# Nanobody substitutions against a putative pterin-4-alpha-carbinolamine dehydratase

Target, a putative pterin-4-alpha-carbinolamine dehydratase: MLPREPFKNIEEIKEELRSKGLRGWRITRGKVRSIVKRYRFKDFVEAVNFIERVKDIAEEMEHHPDICIFNYNNVKVSLTTHDAGGITQWDIELALRIEELYRSIKTSPKP

Starting nanobody, numbered sequentially along the chain: QVQLVETGGGLVQPGGSLRLSCAASGFTFSISGMGWARQVPGKGLEWVSYIIPYNDTVYQDSVKGRFTISRDNAKSTVYLQMNSLKPEDTAVYYCATNKYDLLTDTVTYSWGQGTQVTVSS

Structure prediction before any mutation:
């Protein structure tokens, strides 16, 4: 069971992102912090398909992102644990699974 | 631990058909790419077909129009329908999946044990 205690400060969050290989994630400012990443796709269909796979992950984890499509082919993923008031290990785990999904699609073999 | 189990191989005459199945477990199937590769006697391992989580498919030129890859996420199973089989399709066929390691930026493949397909008169 992942802990639901939020990280104490930005430095702990940065270290966790680094140690897990989660590059390109930004930590927002404000009282309730989030980690955010933008993904770009070929078209609207690919962006929607990606969101549907993220839905599968989120449902399995029972932990859900804020997620939107903008500019036709861009997906913004924002992760926080609202009832904990900040970023928790659950947000890191969701980011890991989303990032692994994205990279697995981009590195698939081409016969 | 990842497990991939191929079935459906056998002996078939030229022009015949076979359907390979690969039952998968130990990973989240619905978000994983799946593929088939083959080991032709006297040659190296070569990719035959691949299907990504969005159901986009790619094929080796020599099998286009004859082979069809598909997946059933509910059953965690990937298929290869092989039609109009030729003697040169004789090989051990392996199911595969890939995983990206974020810490090392490397792709790792997991493979099944393989199933023999023999096309001869």
């Amino acid at each position: 069971m992942l802990p639901r205690e939020p990280f104490k400060n930005i430095e702990e969050i940065k270290e966790e992102l680094r140690s897990k290989g989660l590059r390109g994630w930004r930590i927002t400012r404000g009282k309730v912090r989030s980690i955010v990443k933008r993904y770009r796709f070929k078209d609207f269909v690919e962006a929607v398909n990606f969101i549907e796979r993220v839905k599968d992950i989120a449902e399995e984890m029972e932990h859900h992102p804020d997620i939107c499509i903008f500019n036709y082919n861009n997906v913004k993923v924002s992760l926080t644990t609202h009832d904990a008031g900040g970023i928790t290990q659950w947000d890191i785990e969701l980011a890991l699974r989303i990032e692994e999904l994205y990279r697995s699609i981009k590195t698939s073999p081409k016969p | 631990q990842v497990q991939l189990v191929e079935t459906g191989g056998g002996l078939v005459q030229p022009g015949g058909s076979l359907r390979l199945s690969c039952a998968a477990s130990g990973f989240t199937f619905s978000i994983s790419g799946m593929g088939w590769a083959r080991q032709v006697p006297g040659k190296g391992l070569e990719w035959v077909s691949y299907i990504i989580p969005y159901n986009d498919t790619v094929y080796q030129d020599s099998v286009k129009g004859r082979f069809t890859i598909s997946r059933d996420n509910a059953k965690s199973t990937v298929y290869l329908q092989m039609n109009s089989l030729k003697p040169e399709d004789t090989a051990v066929y392996y199911c595969a999946t890939n995983k990206y390691d974020l810490l090392t930026d490397t792709v790792t493949y997991s493979w099944g044990q393989g199933t023999q397909v023999t096309v001869s008169s």

All structures and binding outcomes here are predictions, with no experimental measurement behind them.

## S to Q at position 30, V to F at position 58, L to N at position 102

This mutant is far less likely to bind than the starting design, by the model, and has no reliable pose. Binder L102, in CDR3, originally rests against target G21, E99 and E100, with its backbone hydrogen-bonded to target R23. Polar asparagine may replace that greasy surface poorly, although the other substitutions could contribute. The starting sequence remains the working design.

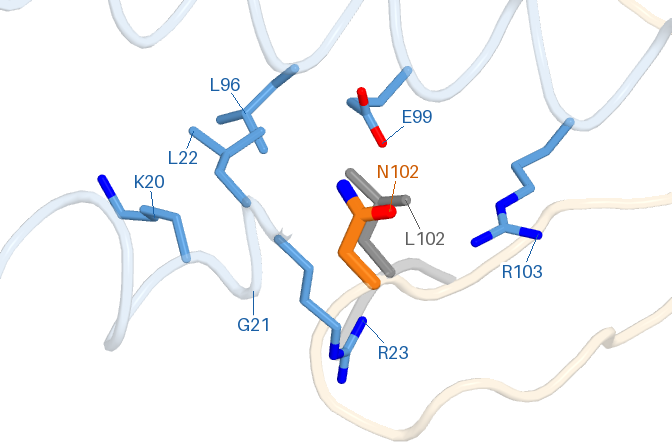
L to N at position 102 near target G21, R23 and E99, with the old side chain gray, the new one orange and target residues blue. Here and below, any dashes link polar atoms that lie close in one sampled model; the text goes by what most predictions agree on, which may be fewer bonds.

## Y to H at position 50, L to Y at position 102

The pair is expected to hurt greatly and is discarded, as no convincing complex forms. Histidine offers a smaller, more polar ring where binder Y50, in CDR2, lies against target S108 and P109. Tyrosine, meanwhile, may be too bulky for the space leucine fills.

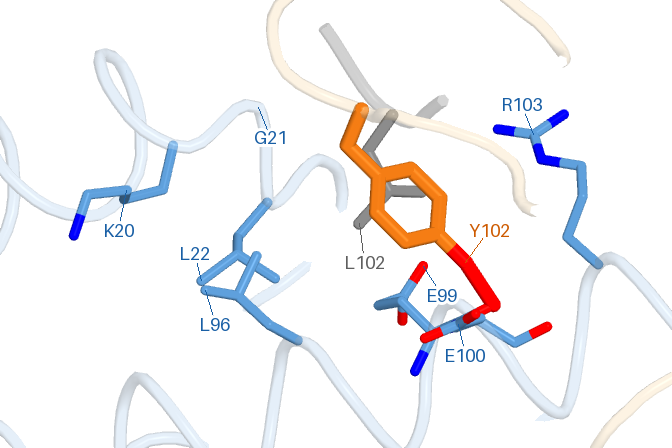
L to Y at position 102 near target G21, E99 and E100.

## S to D at position 30, Y to L at position 50, Y to F at position 54, Y to L at position 59

Predicted binding again becomes far less likely, so the working design stands. Aspartate brings negative charge to a position that grazes target R53 and D56, and leucine removes the ring beside target P109. Binder Y54, which lies against target N49, F50, R53 and I105, loses only its hydroxyl, while binder Y59 has little contact to lose. Without a trustworthy pose, these effects cannot be separated.

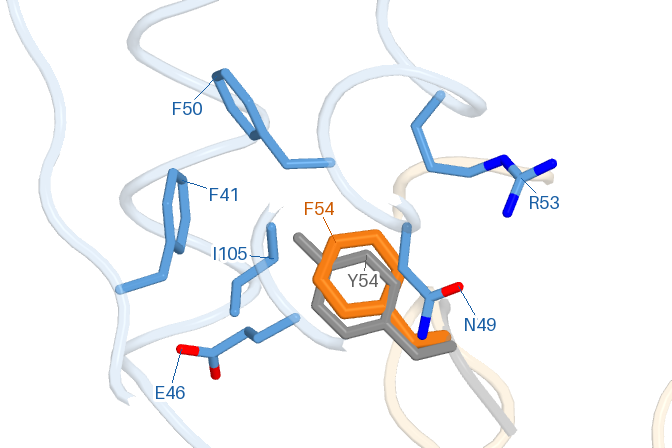
Y to F at position 54 near target N49, F50, R53 and I105.

## S to R at position 30, I to N at position 31, L to V at position 103, V to P at position 107

By the model, this mutant is more likely to bind, and it becomes the working design. In CDR1, binder R30 forms a salt bridge with target D56, which serine only brushes. Binder N31 gives up isoleucine's contacts with target R53 and I57, but keeps target L101 and gains a backbone hydrogen bond to target S104.

In CDR3, binder V103 stays against target K20 and adds a backbone hydrogen bond to target R23. Binder P107 preserves the contact with target T107 and may stiffen the loop. Binder I52 and D105 also come to touch target I105 and R23, respectively. The new polar interactions plausibly help, but no substitution can claim the gain alone.

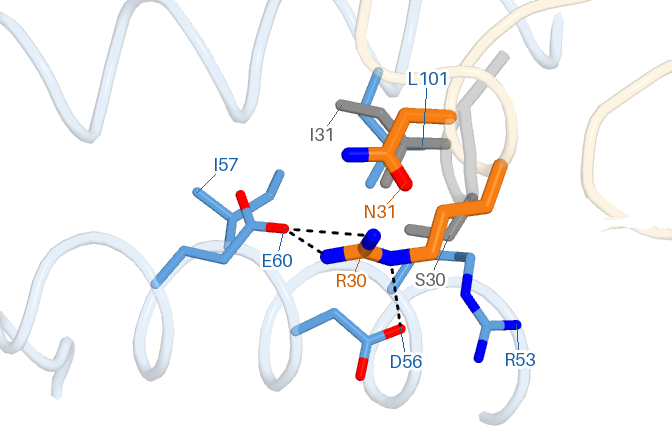
I to N at position 31 and S to R at position 30 near target R53, D56 and L101.

## Y to Q at position 54, V to N at position 103, D to Q at position 105

These substitutions are expected to hurt severely and are not kept. Glutamine removes the ring set among target N49, F50, R53 and I105, along with tyrosine's hydrogen bond to the backbone of target F50. The CDR3 changes put a polar group beside the hydrocarbon stem of target K20 and remove a negative charge near target R23. Any of these might explain why the model finds no dependable pose.

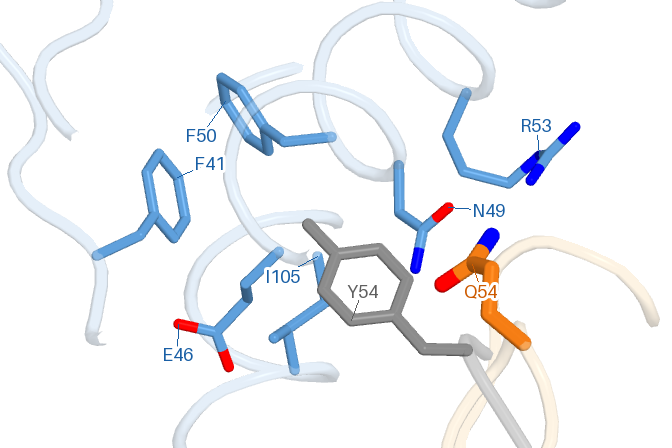
Y to Q at position 54, overlaid on the earlier pose, near target N49, F50, R53 and I105.

## P to L at position 53, V to I at position 58

The model makes this mutant far less likely to bind, and it is set aside. Binder P53 sits against target S104 and I105, whereas leucine touches target R53 and I105. Isoleucine loses valine's contact with target P111 and only skims target S108. Despite some new packing elsewhere, binder N31 and Y54 lose their hydrogen bonds to target S104 and F50, suggesting that proline helps hold its neighbours in place.

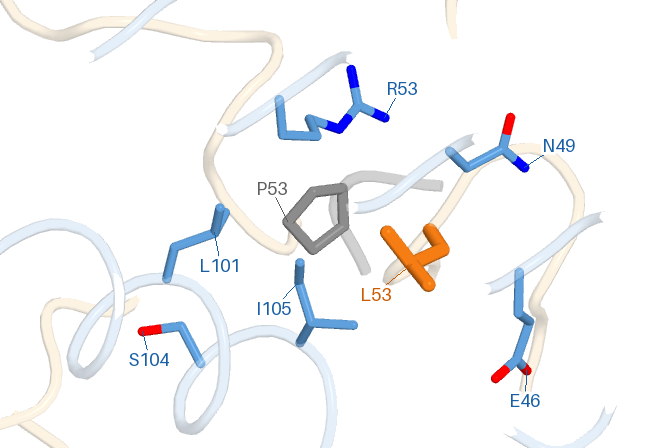
P to L at position 53 near target R53, S104 and I105.

## N to P at position 31, L to T at position 102, D to G at position 105

A large drop in the predicted likelihood of binding leaves the working design unchanged. No credible pose emerges. Proline constrains the backbone where binder N31 hydrogen-bonds to target S104, threonine shortens the reach toward target E99 and E100, and glycine deletes the side chain touching target R23. Both CDR1 and CDR3 may therefore be disturbed.

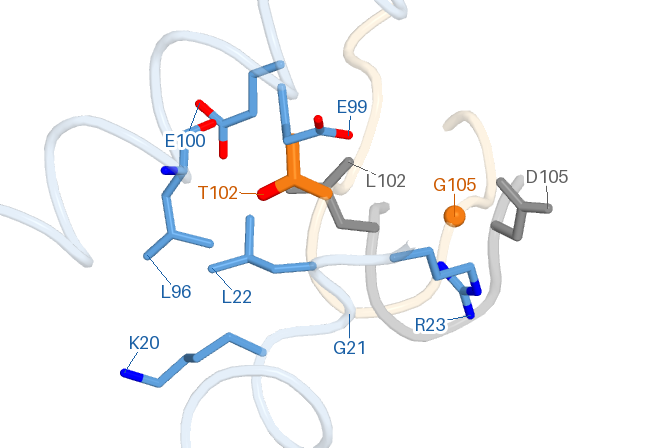
L to T at position 102 and D to G at position 105, overlaid on the earlier pose, near target R23, E99 and E100.

## G to R at position 33, V to F at position 58, Y to T at position 100

This combination is expected to hurt and is dropped. Binder R33 hydrogen-bonds to the backbone of target S104 and T107, where glycine hardly makes contact. However, binder T100 keeps only target R103 of tyrosine's partners, losing target T107, and binder F58 finds no lasting replacement for target P111. Binder Y50, D105 and P107 also lose packing, which may outweigh the added hydrogen bonds.

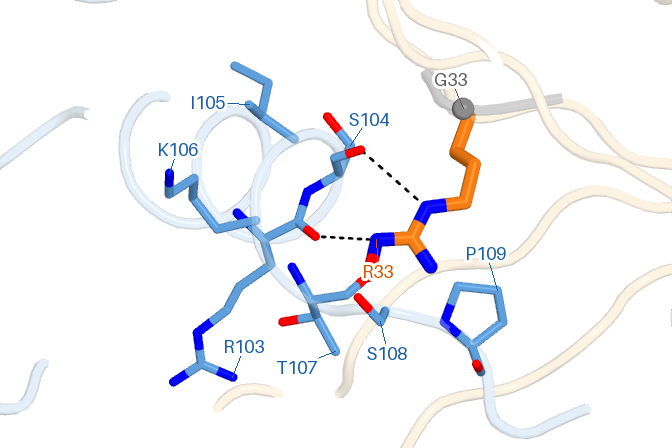
G to R at position 33 near target S104 and T107.

## Y to F at position 54, V to F at position 58

With these substitutions, binding is modelled as more likely, and both enter the working design. Binder F54 gives up the hydrogen bond to target F50, but keeps tyrosine's packing partners and adds target E46. The ring thus seems to matter more than its hydroxyl. Binder F58 touches target S108 in place of P111, and the backbone of binder R30 gains a hydrogen bond to target R53. Each substitution has appeared in a rejected mutant, showing how little a combined result says about its parts.

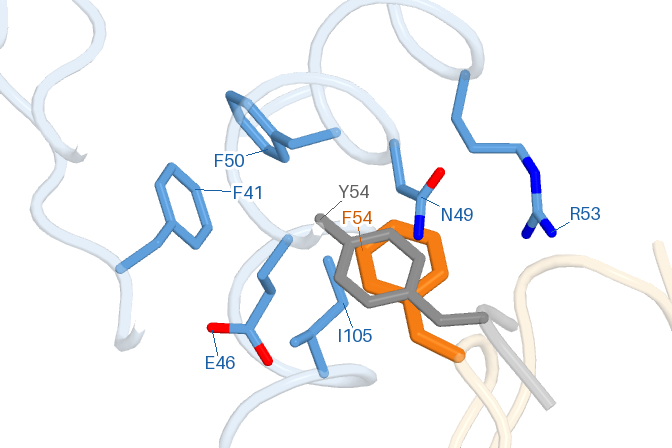
Y to F at position 54 near target E46, F50, R53 and I105.

## N to E at position 31, F to I at position 54, Y to F at position 59, Y to G at position 109

The mutant is far less likely to bind, by the model, and is rejected. Its placement on the target is uncertain. Glutamate introduces charge beside hydrophobic target L101, while isoleucine, though greasy, lacks the flat face that binder F54 offers target F50 and its neighbours. The replaced tyrosines only graze the target's tail, but glycine could loosen CDR3.

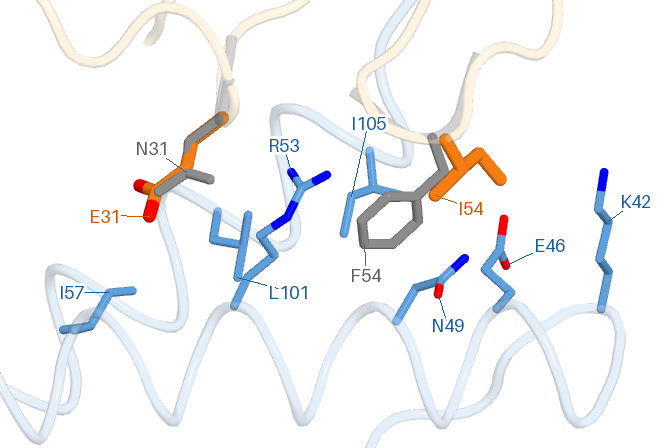
F to I at position 54 and N to E at position 31, overlaid on the earlier pose, near target R53, L101 and I105.

## Y to E at position 100, L to V at position 102, D to N at position 105

The expected harm is large, no pose is well supported, and the working design is retained. Glutamate could in principle pair with target R103, but it sacrifices the ring lying against that residue and target T107. Valine may be too short to span target G21, E99 and E100 as leucine does, and asparagine removes the charge beside target R23.

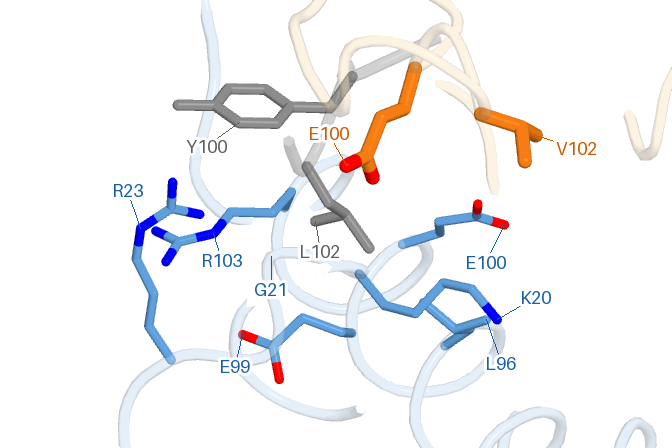
L to V at position 102 and Y to E at position 100, overlaid on the earlier pose, near target E99, E100 and R103.

## F to T at position 58, D to N at position 101, T to V at position 108

Together these are expected to help, and the mutant becomes the working design. Threonine loses phenylalanine's contact with target S108, and binder positions 101 and 108 have no persistent target contact before or after. The contacts do not explain the gain, which might arise from loop shape or the removal of a negative charge.

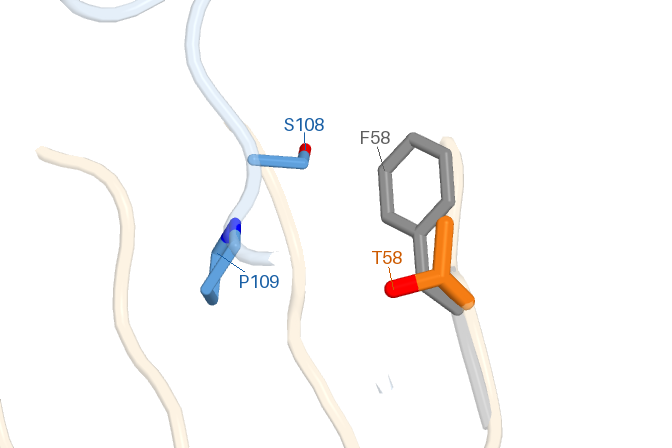
F to T at position 58 near target S108 and P109.

## D to E at position 56, Y to D at position 59, Y to W at position 109

Binding is predicted to be less likely, and these substitutions are not adopted. In the working design, binder D56 forms a salt bridge with target K42 while lying near the like-charged target E46. The longer glutamate loses the bridge but keeps the unfavorable neighbour, a plausible cost. Binder W109 gains packing against target P109, but binder D59 has no stable contact, and binder I52 and Y100 lose target I105 and T107, respectively.

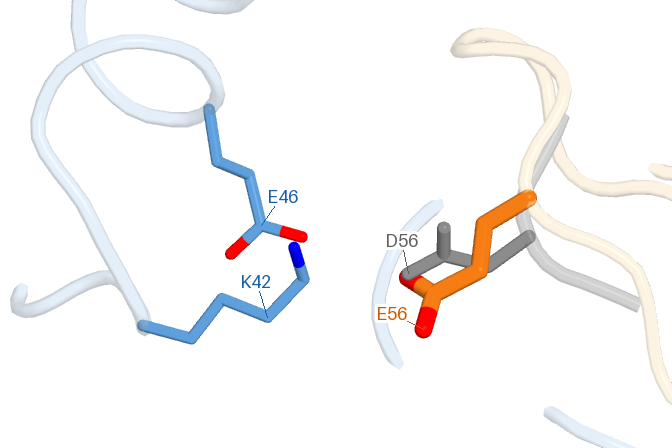
D to E at position 56 near target K42 and E46.

## D to Y at position 56, T to W at position 58, V to D at position 103

By the model, this mutant is much less likely to bind, so the working design stays. Tyrosine cannot form the salt bridge with target K42, and tryptophan adds bulk where threonine makes no steady contact. Aspartate replaces valine's nonpolar surface against target K20, and a nearby lysine does not guarantee a salt bridge. With no reliable pose, these explanations remain tentative.

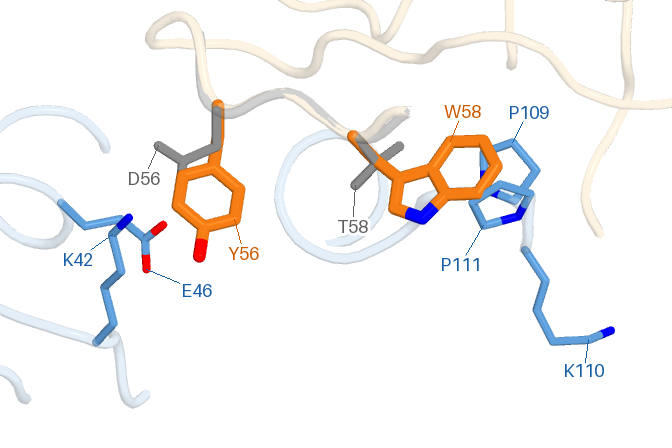
D to Y at position 56 and T to W at position 58, overlaid on the earlier pose, near target K42, E46 and P111.

## F to Y at position 54, V to L at position 103

Restoring these starting residues is expected to hurt greatly, and neither is kept. Binder Y54 regains its hydrogen bond to the backbone of target F50 but loses packing against target E46 and R53. Binder L103 makes the same contacts as valine, yet nearby binder D105 loses target R23. Binder R30 and P53 also lose packing against target R53 and S104, respectively, suggesting that the slightly larger side chains unsettle the fit.

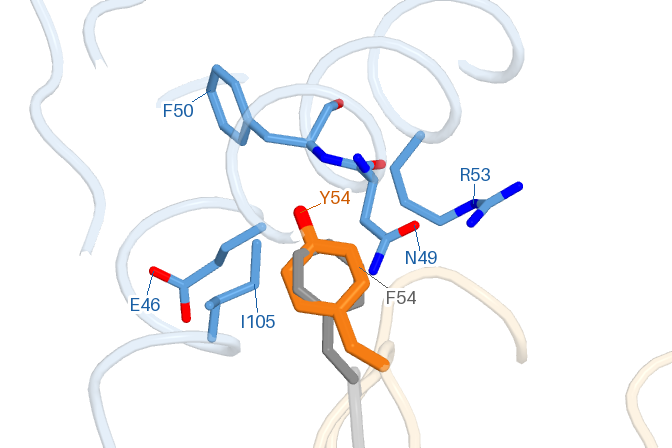
F to Y at position 54 near target E46, F50 and R53.

## P to I at position 53, F to N at position 54

This mutant is far less likely to bind, by the model, and is discarded. Binder I53 trades target S104 for R53 and L101, keeps target I105, and adds a backbone hydrogen bond to target R53. Binder N54 hydrogen-bonds to target E46 but loses all the ring's packing, which the new bonds apparently cannot replace.

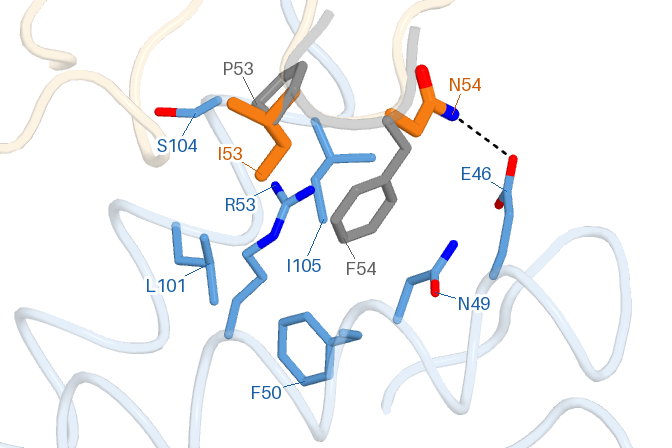
P to I at position 53 and F to N at position 54 near target E46, F50, R53 and I105.

## The resulting design and the target's preferences

The best design overall has a confidently modelled interface and is predicted to be far more likely to bind than the start. It carries R30, N31, F54, T58, N101, V103, P107 and V108.

Final sequence: QVQLVETGGGLVQPGGSLRLSCAASGFTFRNSGMGWARQVPGKGLEWVSYIIPFNDTTYQDSVKGRFTISRDNAKSTVYLQMNSLKPEDTAVYYCATNKYNLVTDTPVYSWGQGTQVTVSS

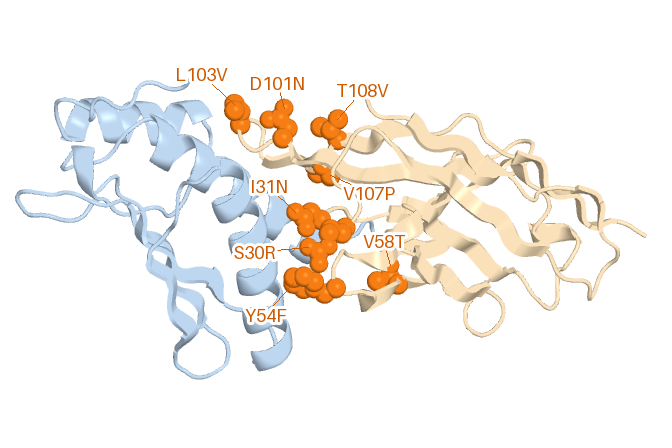
The final complex, with the target pale blue, the binder pale orange and side chains that differ from the start as orange spheres.

The predictions favor an aromatic ring at binder position 54, preferably phenylalanine, against target E46, N49, F50, R53 and I105, with proline beside it at position 53. They also favor leucine at binder position 102, against target G21, L96, E99 and E100, and compact valine at position 103, against target K20. Both hydrogen-bond to target R23 through their backbones. Binder Y50 and Y100 supply broad rings along the target's helix end and tail, supported by binder W47 and P107.

Among polar residues, the predictions favor arginine at binder position 30, paired with target E52 and D56, and asparagine at position 31, whose backbone bonds to target S104. Aspartate suits binder position 56, opposite target K42, and position 105, beside target R23. Binder position 58 needs no lasting contact.

The predictions disfavor removing the rings, replacing binder P53 or L102, lengthening binder D56, and trading broad packing for isolated hydrogen bonds. Because every mutant combines substitutions, each of these preferences remains an inference.